# Mutating a nanobody against a FaeA-like protein

The surface this nanobody covered on the FaeA-like protein from Enterobacteriaceae was mostly helical. A helix near the target's N-terminus presented several acidic side chains alongside arginine, tyrosine and isoleucine. The end of another helix, the loop after it and a short stretch at the C-terminus added nonpolar side chains and exposed backbone.

The target sequence was: MHSRCDVYDKIIRFMEERNASVSPLKTREIADGCEMSVYLALYYLRELNRQHIVEPDRSGKGSAIYWHLVN

The starting nanobody (VHH, 123 residues) was: DVQLVESGGGLVQPGGSLRLSCAASGRTKYLRELGWFRQAPGKEREFIGAINTVSGSTYYALSEYGRFTISRDNSKNTLYLQMNSLRPEDTAVYYCAAAYLAGSSDPEGYNYWGQGTLVTVSS

A model of the two together, with the target as the first chain:
């Protein structure tokens, strides 16, 4: 049974495995890899952003949000 | 993975002092809070206090009354708990814990836990 704190570890591990400090990942990629909805992934990514663990990359065109791990 | 290893527990007389250490290793880069908990026999795990790994700010449960101090050696990933004026009711297993999200005093908010170190305060 996953607690809410376990979800943050899951997201961070997934992002580390894909070298997301160098190669940002879309919200959907993170959601699919962590087996959750895009809505929930976005919620958790915003919480990680407030903790300065991830940052959104909004430089691309269109609506996709990319996320990188803070160095 | 993250490993947390407590040390420094032992037998101490009432009024004495003891310094606990917690060595953190592994994937520690994104941990934002390091905290201390304790569990006395037959009781629930109790929050003592925590330090924010970015700001260095500490906060404590109100019940400790300023007898305990949390500090950190950033160069060695070591967390400390300095305990002064110890009393028999401080007897417990003391746990180091780490979290990705700062601001939690709830055990469920902590991702990683040490094995614990026993502190016995007895005359």

All structures and binding outcomes here were computed predictions, and none was measured in an experiment. Residues are numbered sequentially along each chain, without an antibody numbering scheme.

In the starting model, the binder reached the target mainly through CDR1 (R27, K29, Y30 and R32) and CDR3 (Y100, L101, A102, N111 and Y112), while its framework residue D1 formed a salt bridge with target R13. Each step mutated the incumbent, meaning the best design so far, and was compared with it.

## Step 1: E108D

E108D left the modelled interaction essentially unchanged, so the starting design remained the incumbent. This CDR3 glutamate only grazed target S3 and C5, as did the shorter aspartate. Keeping the same charge at such a peripheral site probably altered little. Binder Y100 also lost its contact with target I53, at no evident cost.

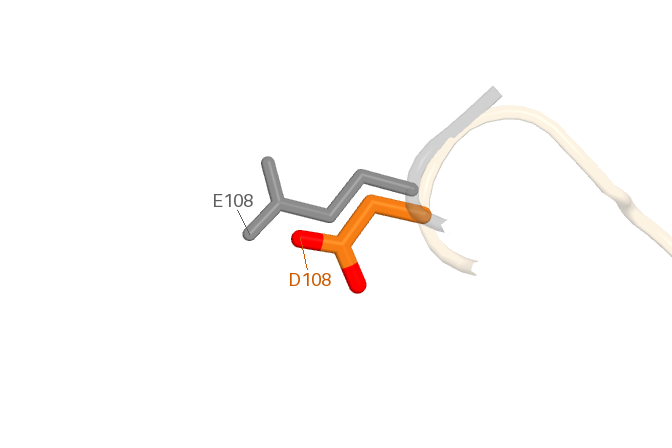
Close-up of E108D, with the old side chain gray and the new one orange; target residues are blue in close-ups, but none is near enough to be drawn here. Throughout, dashed lines are the polar contacts of just the one model drawn; the text follows the consensus of the predictions, so the two can differ.

## Step 2: Y30I

The predicted effect of Y30I was negative, and the mutation was dropped. The CDR1 tyrosine had rested against target I12, E16, I53 and L69 and hydrogen-bonded to the backbone of target V70. With isoleucine, the binder could not be placed reliably, so its new contacts were unknown. A smaller aliphatic side chain presumably could not span that patch, and it had no hydroxyl to offer.

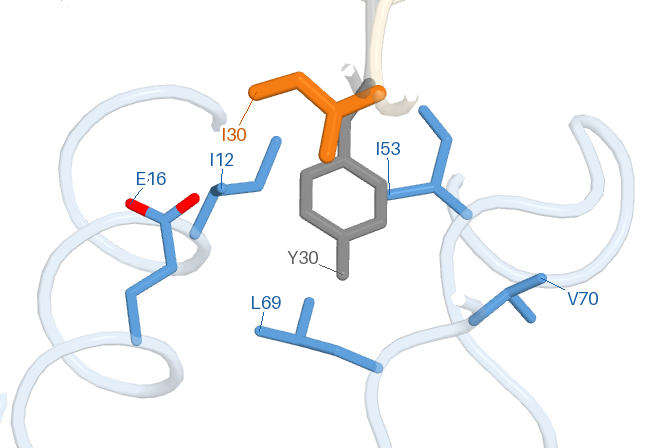
Y30I, shown with target I12, E16, I53, L69 and V70.

## Step 3: N111K

With N111K the modelled interaction got stronger, and this variant became the incumbent. In CDR3, the asparagine had touched target C5 and hydrogen-bonded to its backbone. Lysine gave up that bond but stayed against C5, reached target D9 and formed a salt bridge with target D6. A long, positive side chain appeared to suit this acidic stretch of helix, even though binder Y100 lost contact with target I53.

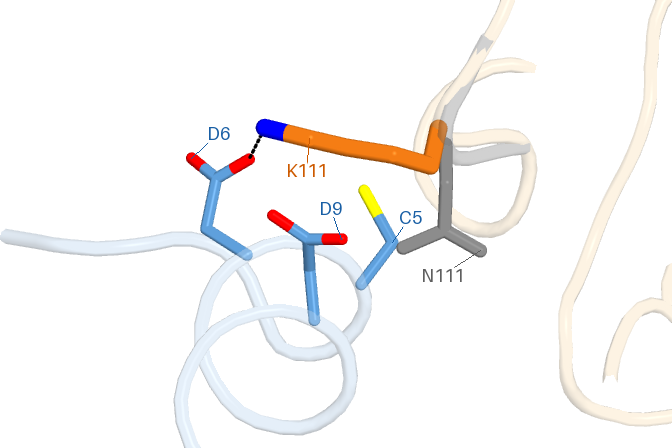
N111K beside target C5, D6 and D9.

## Step 4: R32V

The R32V variant was expected to be a weaker binder and was set aside. The CDR1 arginine had hydrogen-bonded to the backbone of target Q51 and H52 while lying against I53. Valine, short and nonpolar, made no consistent contact with the target. The hydrogen bond from the backbone of binder A102 to target Q51 disappeared too, suggesting that the arginine also helped to seat CDR3.

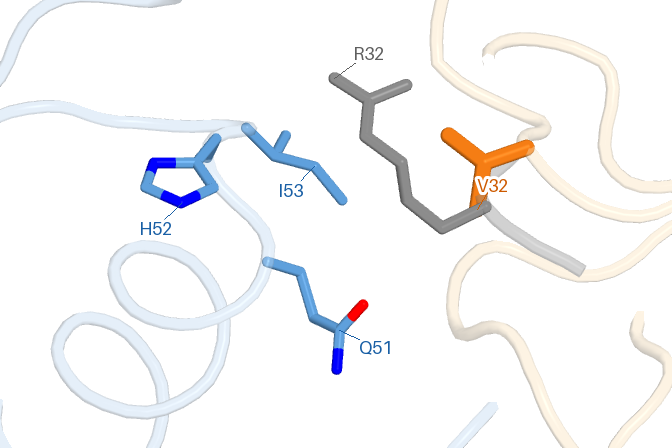
R32V with target Q51, H52 and I53.

## Step 5: A102G

A102G made the modelled interaction much weaker, and alanine was kept. This CDR3 residue had bonded to target Q51 through its backbone, and the glycine variant yielded no trustworthy binding geometry. Glycine has the same backbone groups, so that bond alone did not explain the result. One possibility was that removing the methyl group left the loop too flexible to hold its shape.

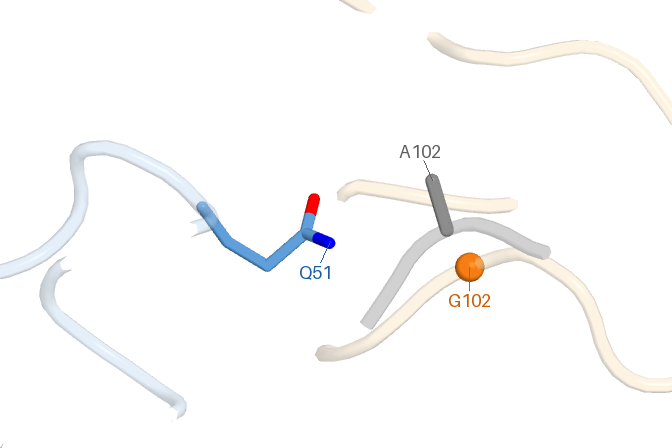
A102G next to target Q51.

## Step 6: L101I

L101I had a positive predicted effect and joined N111K in the incumbent. Both leucine and isoleucine at this CDR3 position sat against target Y8 and Q51, so the contacts did not reveal the source of the gain. Isoleucine branches closer to the backbone, which may have improved the fit or steadied the loop.

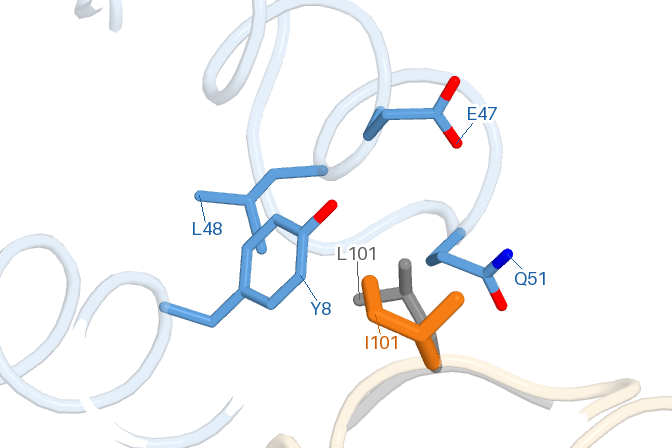
L101I among target Y8, E47, L48 and Q51.

## Step 7: R27L

After R27L the modelled interaction got weaker, and the incumbent stood. The CDR1 arginine had formed salt bridges with target D9 and E16, and had lain against target R13 despite their shared charge. Leucine found no lasting partner, and binder Y30 lost its bond to the backbone of target V70.

New contacts appeared in CDR3: binder I101 met target L48, binder D106 paired with target R4, and binder E108 made a backbone-to-backbone hydrogen bond with target C5. Apparently these did not make up for the losses in CDR1.

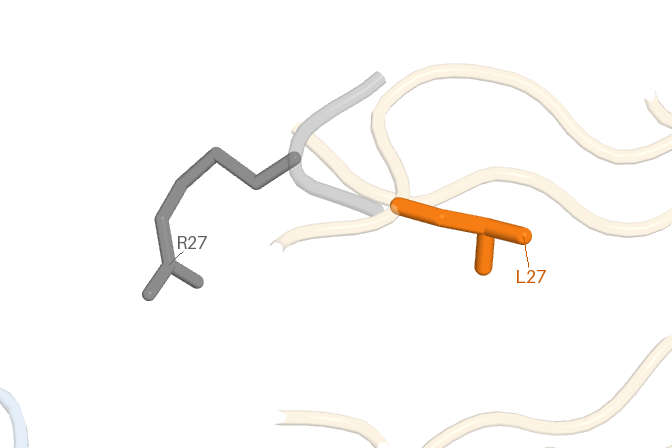
R27L, with the old binder superimposed on the new pose and no target residue near enough to be drawn.

## Step 8: G109R

The predicted effect of G109R was about neutral, and it was not carried forward. The CDR3 glycine had only brushed target C5. Arginine brought a positive charge near target R4, normally an unfavorable pairing, but a flexible side chain at the rim may have had enough water around it to soften the repulsion.

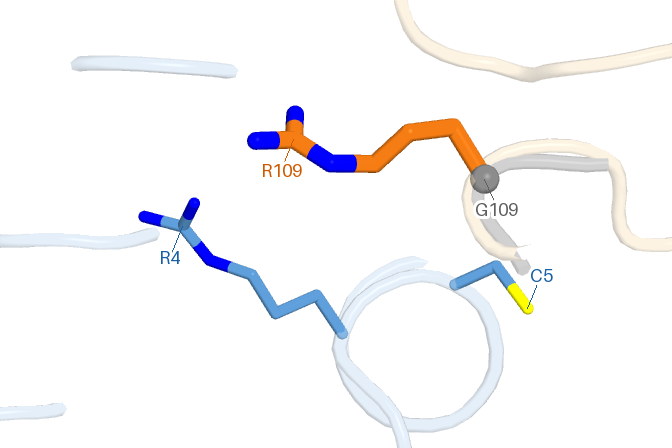
G109R near target R4 and C5.

## Step 9: K111A

K111A was expected to give a much weaker binder, so lysine stayed. In the incumbent, this CDR3 lysine lay along target C5 and D9 and formed salt bridges with both D6 and D9. Alanine retained only the C5 contact. Together with step 3, this suggested that the position's value came from reaching the target's aspartates with a positive charge.

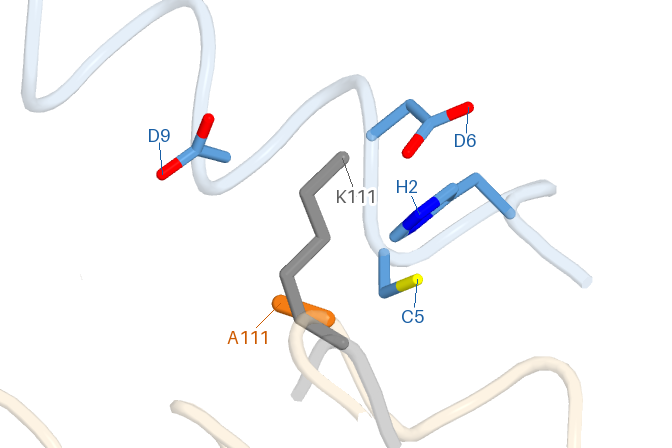
K111A with target H2, C5, D6 and D9.

## Step 10: R32E

R32E had a strongly negative predicted effect and was discarded. Arginine's bonds to the backbone of target Q51 and H52, and its contact with I53, gave way to a complex too uncertain to interpret. Arginine can donate hydrogen bonds to backbone carbonyls, whereas the side chains of glutamate and valine cannot. Facing those carbonyls with a negative charge might explain the size of this loss.

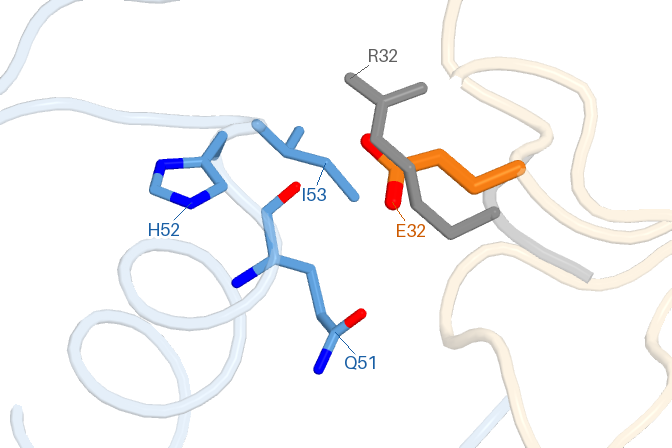
R32E alongside target Q51, H52 and I53.

## Step 11: Y30I and I101W

Combining Y30I in CDR1 with I101W in CDR3 made the modelled interaction much weaker, and neither was kept. The tyrosine had covered target I12, E16, I53 and L69 and bonded to the V70 backbone, while binder I101 had touched target Y8 and Q51. No dependable pose emerged for the double mutant. Y30I had already been unfavorable alone. The bulky tryptophan may have added crowding, but its own effect was not isolated.

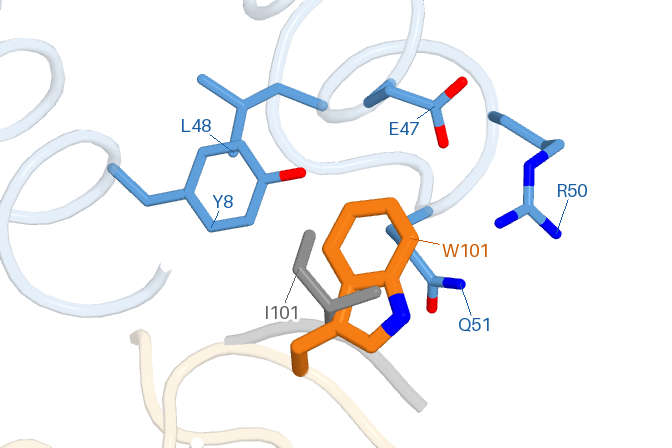
I101W with target Y8, E47, L48, R50 and Q51.

## Step 12: R27E

For R27E the predicted effect was strongly negative, leaving the incumbent in place. The CDR1 arginine's salt bridges to target D9 and E16 were gone, and the new glutamate sat close to the like-charged E16. Leucine had merely removed the attraction, whereas glutamate probably added repulsion, consistent with its larger penalty.

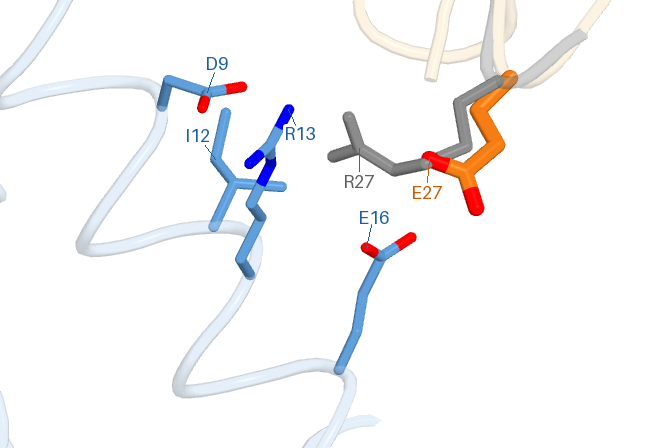
R27E with target D9, I12, R13 and E16.

## Step 13: K29S

K29S weakened the modelled interaction and was not adopted. This CDR1 lysine had leaned on N71, the target's C-terminal residue, but the short serine held no stable contact. Neighboring binder Y30 also lost its hydrogen bond to the backbone of target V70, so part of the cost may have been indirect.

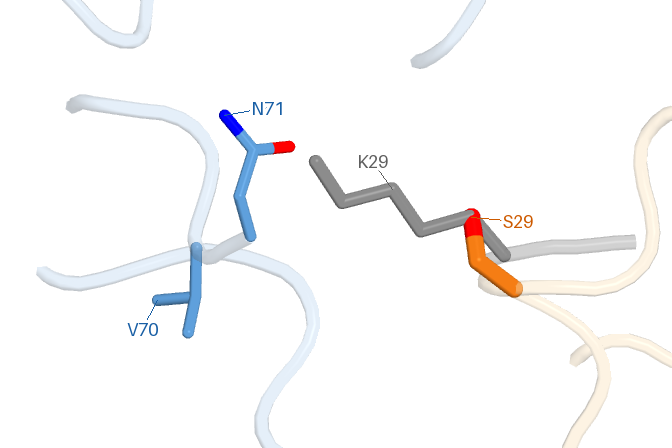
K29S near target V70 and N71.

## Step 14: Y100M

The Y100M variant was expected to be a much weaker binder and was rejected. The CDR3 tyrosine had nestled against target Y8, D9 and I12 and hydrogen-bonded to D9. Methionine touched only D9, without the bond, probably because it lacked both a broad ring and a donor group.

The changes spread beyond that site. Binder Y30 exchanged its bond to the target V70 backbone for one to target E16, binder K29 left target N71, and binder Y112 lost a hydrogen bond to target R13.

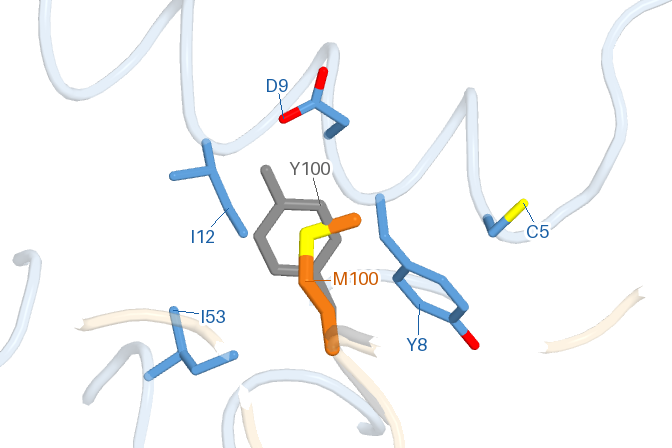
Y100M with target C5, Y8, D9, I12 and I53.

## Step 15: Y100W and G109V

With Y100W and G109V together, the modelled interaction got stronger, and both CDR3 mutations entered the incumbent. Tryptophan preserved tyrosine's contacts with target Y8, D9 and I12, including a hydrogen bond to D9. Valine only skimmed target R4 and C5, much as glycine had skimmed C5. Elsewhere, binder D1 came near the like-charged target D9, and binder Y112 lost its bond to target R13.

A larger ring that could still donate a hydrogen bond was a plausible source of the gain, but valine could also have restrained the loop. Neither mutation was tried alone, so the credit belonged to the pair.

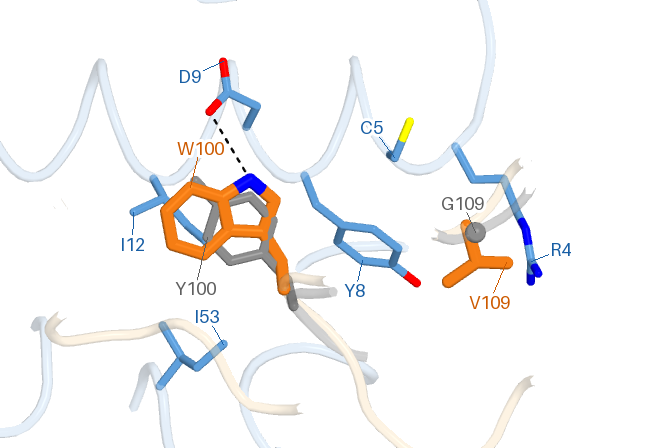
Y100W and G109V with target R4, C5, Y8, D9, I12 and I53.

## Step 16: R27K and R32G

The CDR1 pair R27K and R32G had a strongly negative predicted effect, and both arginines were retained. Binder R27 had bridged target D9 and E16, and binder R32 had engaged target Q51, H52 and I53. The variant had no reliable placement on the target. Removing the side chain at position 32 was a likely cause, given the earlier results there, but whether lysine could serve at position 27 remained open.

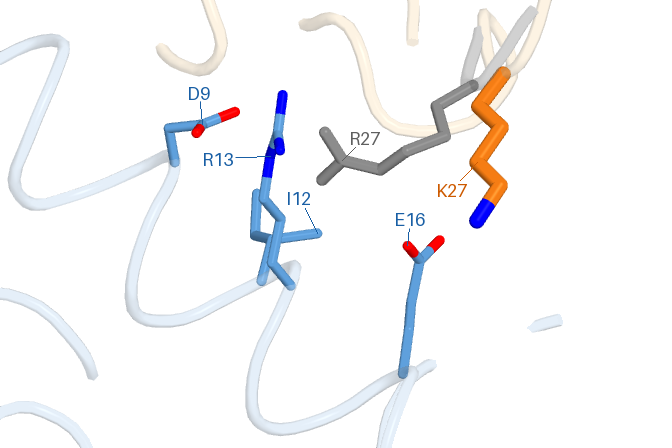
R27K with target D9, I12, R13 and E16.

## The resulting design and what the target favored

The best design carried Y100W, L101I, G109V and N111K, all in CDR3. It was expected to be a much stronger binder than the starting nanobody, and its interface was predicted with confidence.

Its sequence was: DVQLVESGGGLVQPGGSLRLSCAASGRTKYLRELGWFRQAPGKEREFIGAINTVSGSTYYALSEYGRFTISRDNSKNTLYLQMNSLRPEDTAVYYCAAAWIAGSSDPEVYKYWGQGTLVTVSS

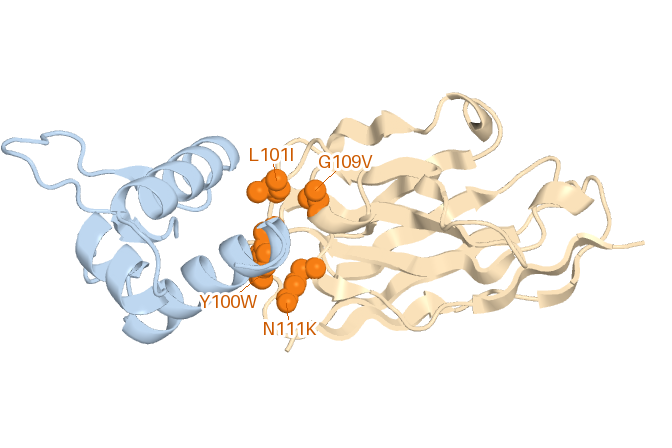
The whole final complex, with the target pale blue, the binder pale orange and the side chains that differ from the start shown as orange spheres.

The predictions favored long, positive side chains facing the target's acidic helix: binder R27 toward target D9 and E16, and binder K111 toward target D6 and D9. Against target Y8, D9 and I12, they favored an aromatic hydrogen-bond donor at binder position 100, either tyrosine or, alongside V109, tryptophan. Next to it, isoleucine was preferred to leucine at 101, and alanine to glycine at 102.

Across the rest of the site, the models favored keeping binder Y30 over target I53 and L69 and binder R32 beside target Q51 and H52, each also bonding to the target's backbone. Lysine did better than serine at binder position 29, although its contact with target N71 did not persist in the final model. Binder D1 and Y112 made polar contacts but were never varied, while the peripheral positions 108 and 109 tolerated the mutations tried.

The changes to avoid, according to these predictions, were acidic residues at binder positions 27 and 32, short or nonpolar replacements for the basic residues at 27, 32 and 111, loss of the aromatic ring at 30 or 100, and glycine at 102.